The target is the co-chaperone DjlA N-terminal domain-containing protein from Verrucomicrobiota: MGEFKSPETREAEAMIAKAVSIMKADGRIEESELGILRGITSRLGIDEATAERILEDPEDVESSLPGDPFKRALFIVFMASAVWADGHADESEQHLLSEIGKSLDYTSEQIRTATDAVASAMEGGEGEFDPALIAVKVASAFS

The starting design is a 63-residue minibinder: MSRREYLDGFYARARIFLMGELVPEEEFEEIKERAIKLGVEEEKAEKIVNIMKRPNEEVKKRQ

Backbone model:
């Protein structure tokens, strides 16, 4: 179904598609990783048919540049929070975050900085748990 | 309030900024001030917040 999509929606879909492409080139995507990715697309408001198309055929998604530094940081924060929702990230979930970070041209250290900021906010459970604020902190550390 | 309720609010707020919904102008100044209080250099906070405003301006043009 062909609908108008905002530039922001296309950017989000492209970022997910690029991460999926890199993960597929690395090997098989684990079922637990697919579950997290589906949860992320659902929470972004991406319809199920589109989400499944991205997961199956990420190369069919029109390539666009990843978002600006704030949006890249916010995307990582969003992904990390989905992984850390239960308070811990297992090995497969940590691998997912690493691959997503690579797709956005983040170094391993930058990914660690972002995931540590989210984990710290999740453990604190108070006023600093604001994704926009966390993303500003992360983006500033990368610039 | 439960962890799930906090996370639902977190995701909703993140989606607003990520998906290009309109953000009240005072939110940008509040975020900048809070970031500075947390140790972000004022120049960097200003730069990042100005980047954050661009999608808001583009959304306004479309409406």
């Amino acid at each position: 179904m062909g609908e108008f999509k905002s530039p922001e929606t296309r950017e989000a879909e492209a970022m997910i598609a690029k991460a999926v492409s890199i993960m597929k080139a690395d090997g098989r995507i684990e079922e637990s990783e697919l579950g997290i990715l589906r949860g992320i697309t659902s929470r972004l408001g991406i319809d199920e048919a589109t989400a499944e198309r991205i997961l199956e055929d990420p190369e069919d998604v029109e390539s666009s540049l990843p978002g600006d530094p704030f949006k890249r940081a916010l995307f990582i924060v969003f992904m990390a929070s989905a992984v850390w929702a239960d308070g811990h990230a297992d090995e497969s979930e940590q691998h997912l975050l690493s691959e997503i970070g690579k797709s956005l041209d983040y170094t391993s250290e930058q990914i660690r900085t972002a995931t540590d900021a989210v984990a710290s906010a999740m453990e604190g459970g108070e006023g600093e748990f604001d994704p926009a604020l966390i993303a500003v902190k992360v983006a500033s550390a990368f610039s | 309030m439960s962890r799930r309720e906090y996370l639902d609010g977190f995701y909703a707020r993140a989606r607003i900024f990520l998906m290009g919904e309109l953000v009240p102008e005072e939110e940008f100044e509040e975020i900048k001030e809070r970031a500075i209080k947390l140790g972000v250099e004022e120049e960097k906070a200003e730069k990042i917040v100005n980047i954050m405003k661009r999608p808001n301006e583009e959304v306004k043009k479309r409406q």

The site is largely helical. Its hydrophobic middle includes the target's Phe70, Leu74, Val77, Phe78 and Pro131, with charged residues such as Glu8, Arg43, Asp68 and Asp130 around it. The binder lays helix 1 across this surface, while helix 2 meets the target near Leu133 and helix 3 covers the target's Phe70 and Val136. Every structure here, and every gain, loss or lack of change, is estimated by computation rather than measured.

## Mutant 1: position 17

What happens with aspartate in place of Phe17, in the binder's helix 1?

The mutant ranks far worse than the starting design. Phe17 rests against the target's Phe70 and Ala132, whereas with aspartate the complex cannot be modelled reliably. A short, charged side chain is probably a poor substitute on this nonpolar patch, where it would shed water without finding a charged partner.

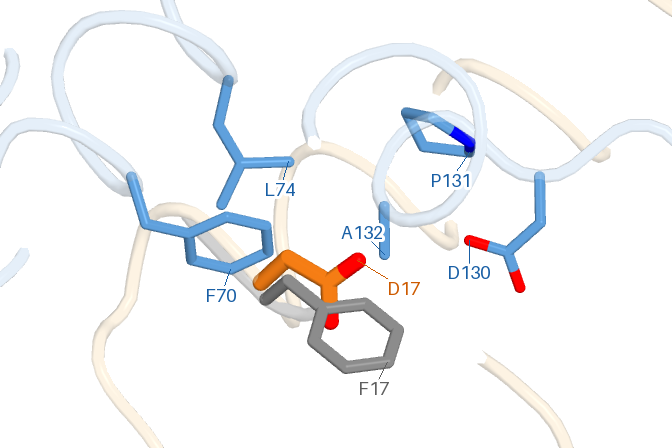
Aspartate (orange) in place of Phe17 (gray), with target residues including Phe70, Leu74 and Ala132 in blue. Dashes in these pictures mark polar contacts in a single prediction; the discussion ignores those that don't recur across predictions.

## Mutant 2: position 3

How does methionine in place of Arg3, early in helix 1, affect the design?

The ranking is about the same, and the starting design remains the current lead. Arg3 only grazes the target's Ala85 and Met122. Methionine settles against the target's Trp84, but the binder's Asp8 loses its salt bridge to the target's Arg43, so the two changes may cancel.

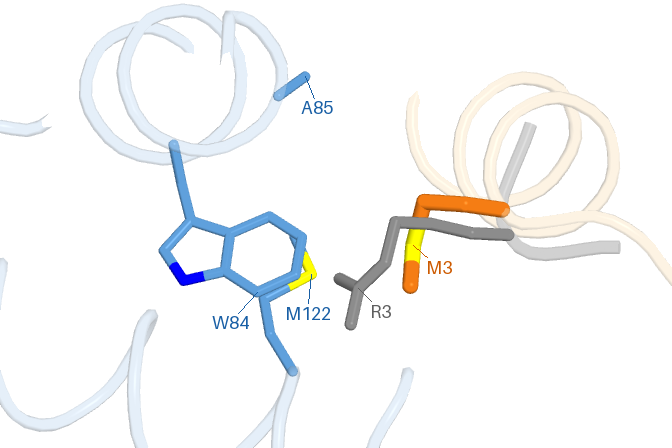
Methionine in place of Arg3, near the target's Trp84, Ala85 and Met122.

## Mutant 3: position 31

What follows from proline in place of Ile31, in helix 2?

The result is a large predicted loss. Ile31 makes only glancing contact with the target's Ala132, Leu133 and Val136, yet the mutant has no dependable placement on the target. Proline lacks the backbone hydrogen that a helix needs for hydrogen bonding, so the damage probably lies in the binder's own fold.

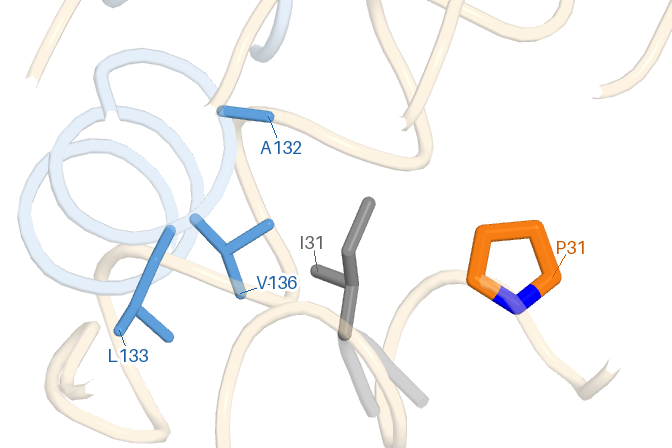
Proline in place of Ile31, laid onto the earlier design's pose beside the target's Ala132, Leu133 and Val136.

## Mutant 4: position 11

How does the design fare with glutamate in place of Tyr11, in helix 1?

It is predicted to bind worse. Tyr11 lies against the target's Arg43, Phe78 and Ser81 and hydrogen-bonds to the Ser81 backbone. Glutamate keeps the first two contacts but loses Ser81. It forms a salt bridge with Arg43 as the binder's Asp8 loses its own, so the design appears to give up an aromatic ring merely to relocate a charge pair.

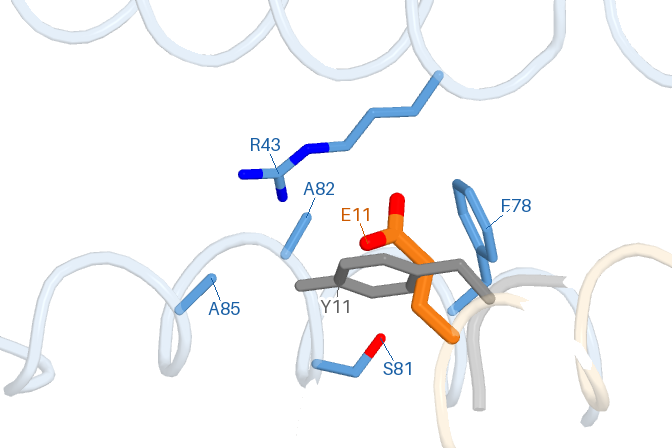
Glutamate in place of Tyr11, with the target's Arg43, Phe78 and Ser81.

## Mutant 5: position 11

What does tryptophan in place of Tyr11 do?

This mutant ranks better and becomes the current lead. Tryptophan retains contact with the target's Arg43, Phe78 and Ser81, makes a hydrogen bond to Ser81, and extends to Ala82 and Ala85. Its larger ring system seems to cover more of this target helix while still supplying a hydrogen-bond donor.

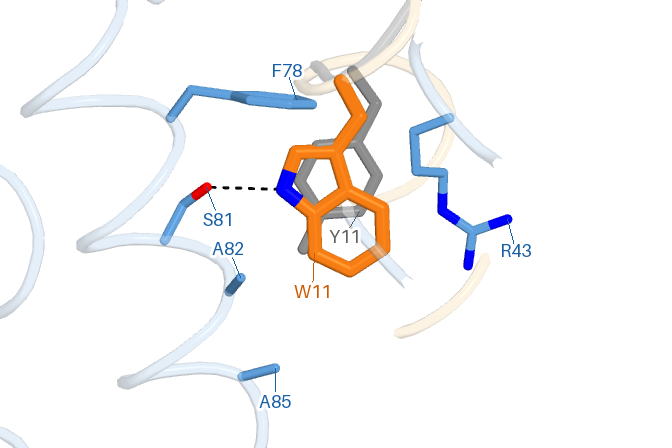
Tryptophan in place of Tyr11, with the target's Arg43, Phe78, Ser81, Ala82 and Ala85.

## Mutant 6: position 13

What is the effect of glutamine in place of Arg13, in helix 1?

Predicted binding is far worse than for the current lead. Arg13 lies along the target's Asp130 and Pro131 and forms a salt bridge with Asp130. The mutant yields no trustworthy bound structure, which suggests that the shorter, neutral glutamine cannot replace that charge pair.

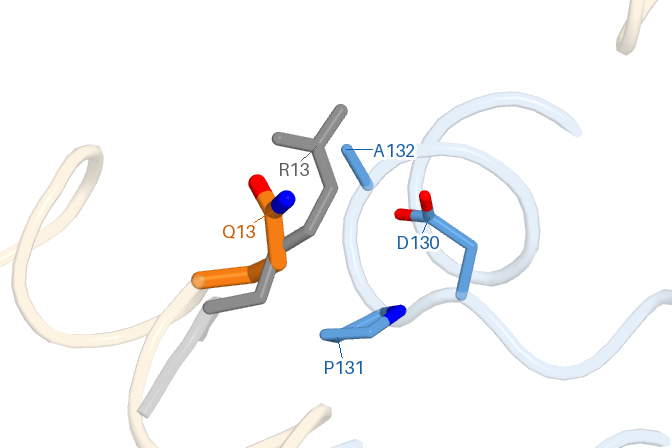
Glutamine in place of Arg13, beside the target's Asp130, Pro131 and Ala132.

## Mutant 7: position 6

Where does the design rank with arginine in place of Tyr6, in helix 1?

It ranks better, and Arg6 joins Trp11 in the current lead. Arginine keeps tyrosine's contact with the target's Phe129 and adds a hydrogen bond to the backbone of the target's Met122. Its long stem and polar tip plausibly serve both roles.

Other new contacts may contribute. The binder's Leu7 reaches the target's Phe129, its Phe10 meets the target's Asp130, and its Arg15 hydrogen-bonds to the backbone of the target's Leu44.

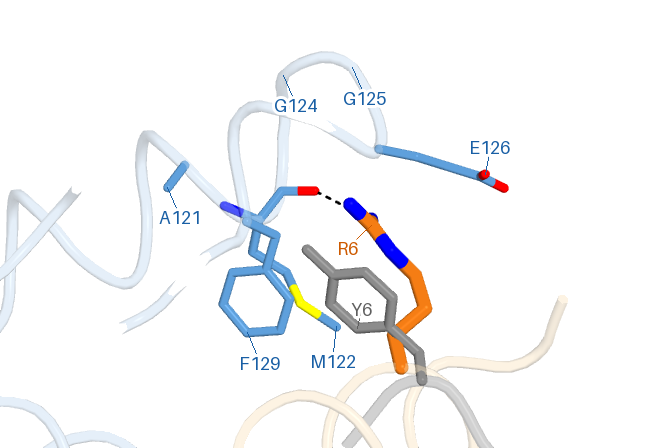
Arginine in place of Tyr6, near the target's Met122, Gly124 and Phe129.

## Mutant 8: position 35

What comes of serine in place of Ala35, in helix 2?

The predicted effect is neutral, and alanine stays. Both residues only brush the target's Leu133 and Val136, so the added hydroxyl probably has little to act on. A new contact between the binder's Ile31 and the target's Leu133 brings no clear benefit.

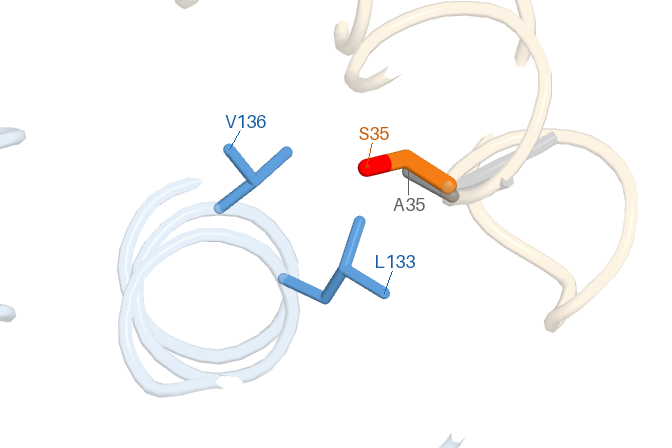
Serine in place of Ala35, near the target's Leu133 and Val136.

## Mutant 9: position 11

How does leucine in place of Trp11 compare with the current lead?

It brings a large predicted loss. Leucine still touches the target's Arg43, Phe78 and Ala82 and lies against Ser81, but it loses Ala85 and cannot make tryptophan's hydrogen bond to Ser81. The binder's Arg3 and Arg6 also lose their hydrogen bonds to the target's backbone, although its Asp8 gains a salt bridge to Arg43. Taken together, the variants at this position suggest a preference for a broad aromatic ring that can donate a hydrogen bond.

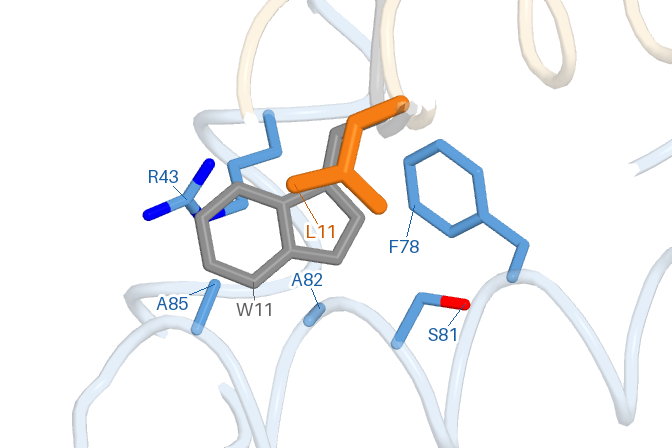
Leucine in place of Trp11, with the target's Arg43, Phe78, Ser81 and Ala85.

## Mutant 10: position 7

What happens with phenylalanine in place of Leu7, in helix 1?

The mutant ranks about level with the current lead and is not kept. Leucine contacts the target's Ala85 and Phe129, and phenylalanine adds Ser81, Trp84 and Met122. The contacts do not explain why this wider coverage brings no predicted gain.

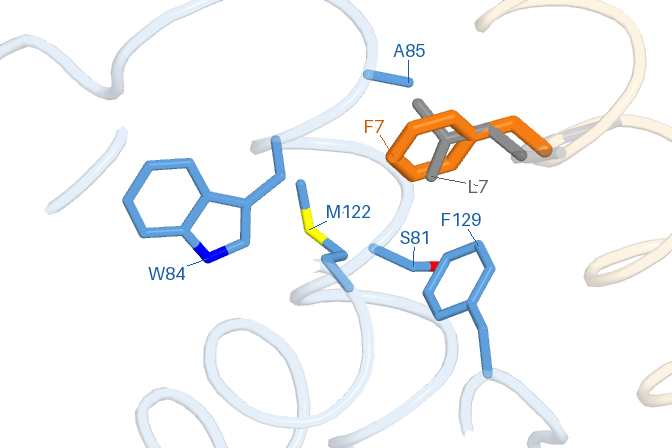
Phenylalanine in place of Leu7, among the target's Ser81, Trp84, Ala85, Met122 and Phe129.

## Mutant 11: position 55

What follows from lysine in place of Pro55, in helix 3?

The mutation gives a predicted gain and is carried forward with Arg6 and Trp11. Proline touches the target's Glu8, whereas lysine lies against the target's Asp68. No salt bridge is modelled, but a positive charge may suit that acidic neighbour, and removing proline may steady the helix. The gain comes even though the binder's Trp11 loses the target's Ala82 and its Arg15 loses the hydrogen bond to the target's Leu44.

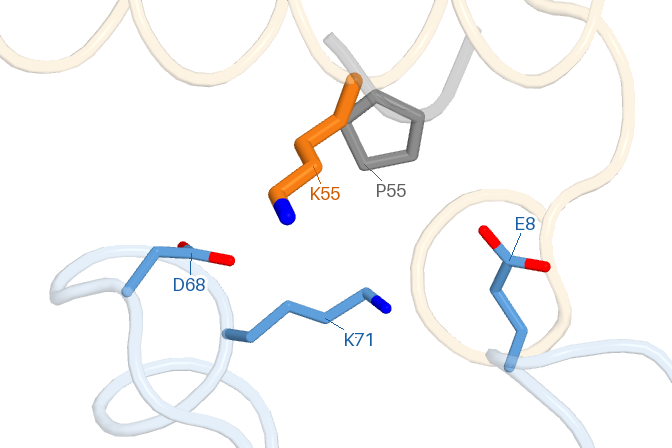
Lysine in place of Pro55, with the target's Glu8, Asp68 and Lys71.

## Mutant 12: position 62

How does histidine in place of Arg62, at the end of helix 3, affect the design?

It ranks far worse. Both side chains touch the target's Pro7, but only arginine forms a salt bridge with the target's Glu8. Histidine is shorter and mostly uncharged at neutral pH, so the missing charge pair is the likely cause.

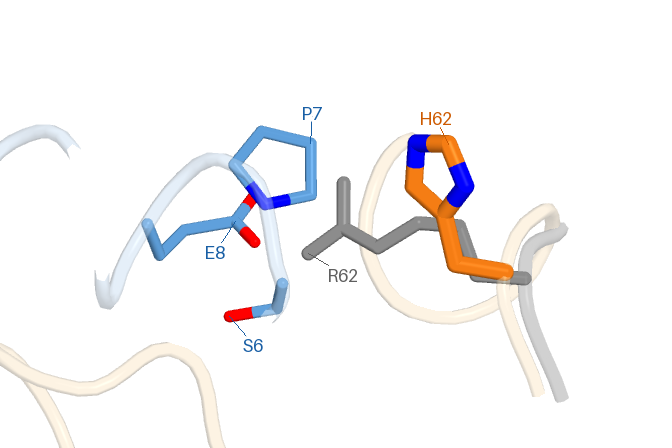
Histidine in place of Arg62, beside the target's Ser6, Pro7 and Glu8.

## Mutant 13: position 17

What does aspartate in place of Phe17 do in a binder that now carries Arg6, Trp11 and Lys55?

Again the predicted loss is large. Here Phe17 contacts the target's Leu74 as well as Phe70 and Ala132, and with aspartate no convincing complex emerges. The gains elsewhere apparently cannot offset exchanging a ring for a charge on this hydrophobic patch.

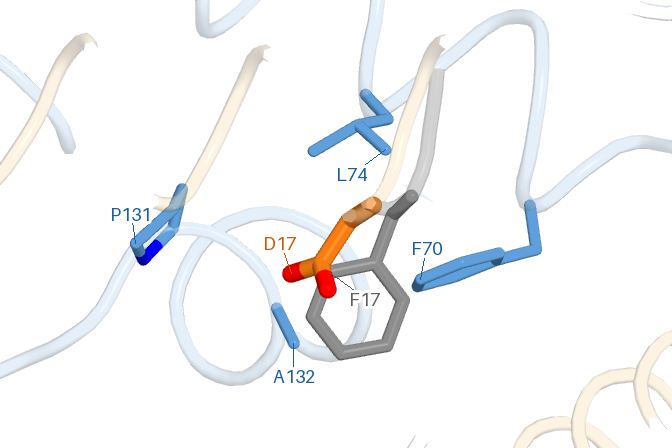
Aspartate in place of Phe17, with the target's Phe70, Leu74, Pro131 and Ala132.

## Mutant 14: position 14

How does the design fare with leucine in place of Ala14, in helix 1?

It is predicted to bind far worse. Alanine sits against the target's Phe78 and Pro131. Leucine keeps both and adds Val77, but the binder's Leu18, a turn along the helix, loses the target's Phe75 and Phe78. The extra bulk may prop the helix away from a surface that a methyl group already fits.

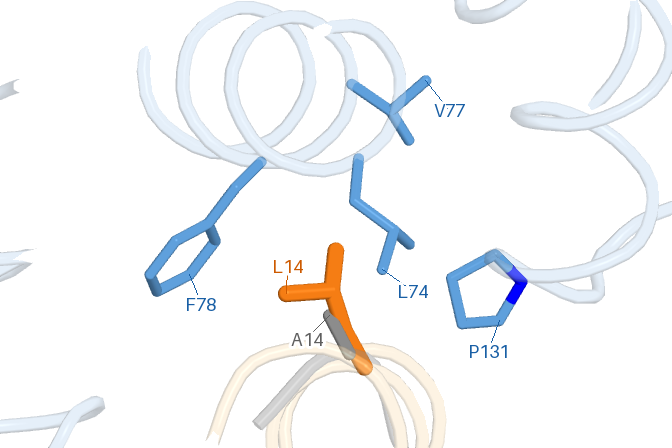
Leucine in place of Ala14, among the target's Leu74, Val77, Phe78 and Pro131.

## Mutant 15: position 1

What is the effect of phenylalanine in place of Met1, ahead of helix 1?

The ranking is essentially unchanged, so methionine remains. Met1 has no lasting contact with the target, and phenylalanine only skims the target's Glu126. This end of the chain probably lies too far out for a ring to matter.

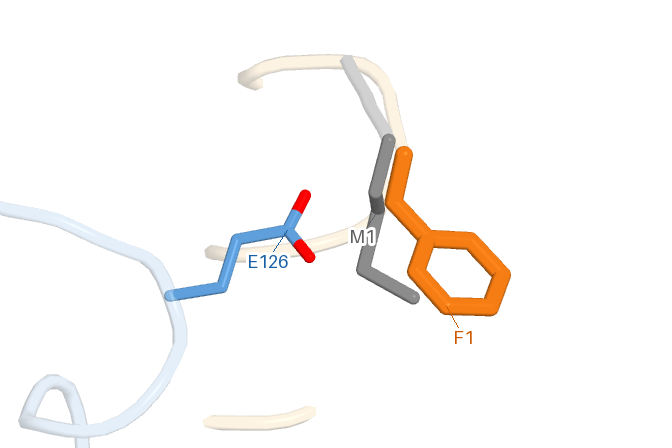
Phenylalanine in place of Met1, near the target's Glu126.

## Mutant 16: position 10

What comes of leucine in place of Phe10, in helix 1?

The mutant ranks far worse. Phe10 spans the target's Val77, Ser81, Phe129, Asp130, Pro131 and Ile134, of which leucine retains only Ser81 and Pro131. The binder's Arg3 and Arg6 lose their hydrogen bonds to the target's backbone, and new contacts elsewhere do not compensate. Although hydrophobic, leucine seems too small to fill this pocket.

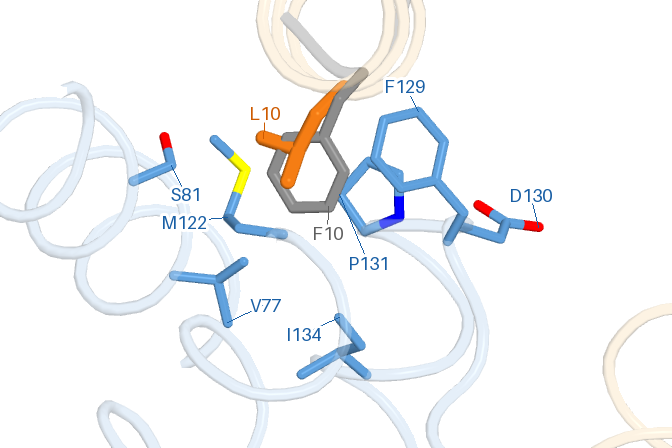
Leucine in place of Phe10, with the target's Val77, Ser81, Phe129, Pro131 and Ile134.

## Mutant 17: position 52

Where does the design rank with isoleucine in place of Met52, in helix 3?

It ranks worse. Methionine reaches the target's Phe70 and Val136, while the shorter, branched isoleucine reaches only Phe70. In addition, the binder's Lys55 leaves the target's Asp68, and its Glu58 comes close to the target's Glu8. Lost packing and repulsion between the glutamates may both contribute.

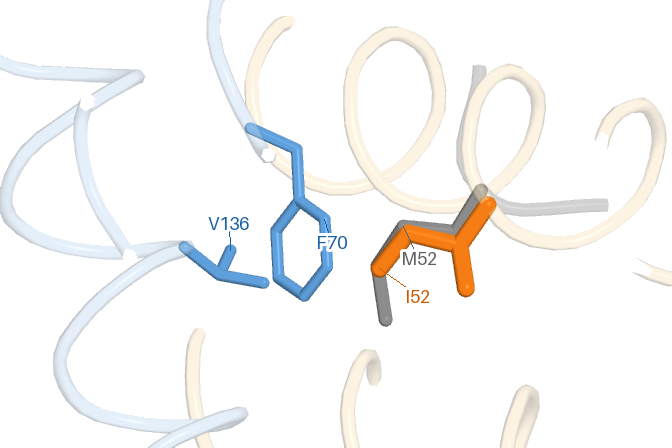
Isoleucine in place of Met52, beside the target's Phe70 and Val136.

## Mutant 18: position 44

What happens with leucine in place of Lys44, in helix 3?

A large predicted loss follows. Lys44 rests against the target's Ser140, and with leucine the binder's position on the target becomes uncertain. That modest contact does not explain so large an effect.

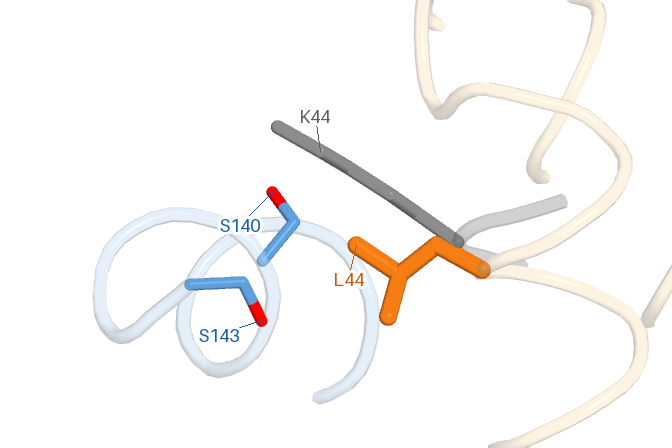
Leucine in place of Lys44, near the target's Ser140 and Ser143.

## Mutant 19: position 10

How does aspartate in place of Phe10 compare with the current lead?

It is predicted to bind far worse. The phenylalanine ring occupies the pocket lined by the target's Val77, Phe129, Pro131 and Ile134, while aspartate leaves no reliable bound arrangement. As with leucine, the pocket probably goes unfilled, now with the added cost of a charge in nonpolar surroundings.

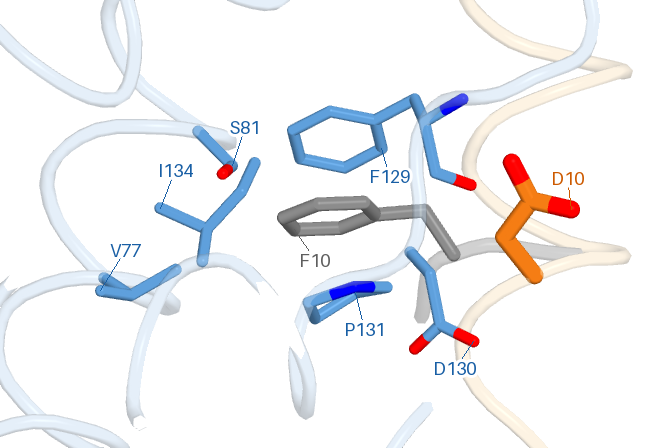
Aspartate in place of Phe10, with the target's Val77, Phe129, Asp130, Pro131 and Ile134.

## The resulting design

The best design overall has arginine in place of Tyr6, tryptophan in place of Tyr11 and lysine in place of Pro55. It ranks far better than the start, and its interface is predicted with confidence.

Its sequence is: MSRRERLDGFWARARIFLMGELVPEEEFEEIKERAIKLGVEEEKAEKIVNIMKRKNEEVKKRQ

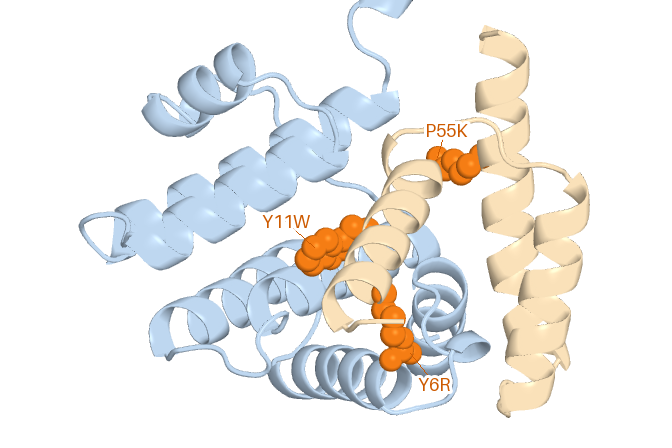
The whole final complex, with the target pale blue, the binder pale orange and the side chains that differ from the start as orange spheres.

## What this target wants

The predictions favor an aromatic core on the binder's helix 1. Phe10 fills the pocket around the target's Phe129 and Pro131, Trp11 covers the target's Phe78 and hydrogen-bonds to its Ser81, and Phe17 meets the target's Phe70 and Leu74. Between these rings, small Ala14 is preferred to leucine. On helix 3, flexible Met52 is preferred to branched isoleucine.

Around that core, the predictions favor long, positively charged side chains. The binder's Arg13 and Arg62 pair with the target's Asp130 and Glu8 respectively, its Lys55 lies by the target's Asp68, and its Arg6 reaches the backbone of the target's Met122. The binder's Lys44 is also worth keeping, though the reason is unclear.

The changes tried at binder positions 1, 3, 7 and 35 make little predicted difference, even when they add contacts. The predictions argue against acidic or smaller residues at the aromatic positions, extra bulk at position 14, loss of the salt bridges at positions 13 and 62, and proline within helix 2.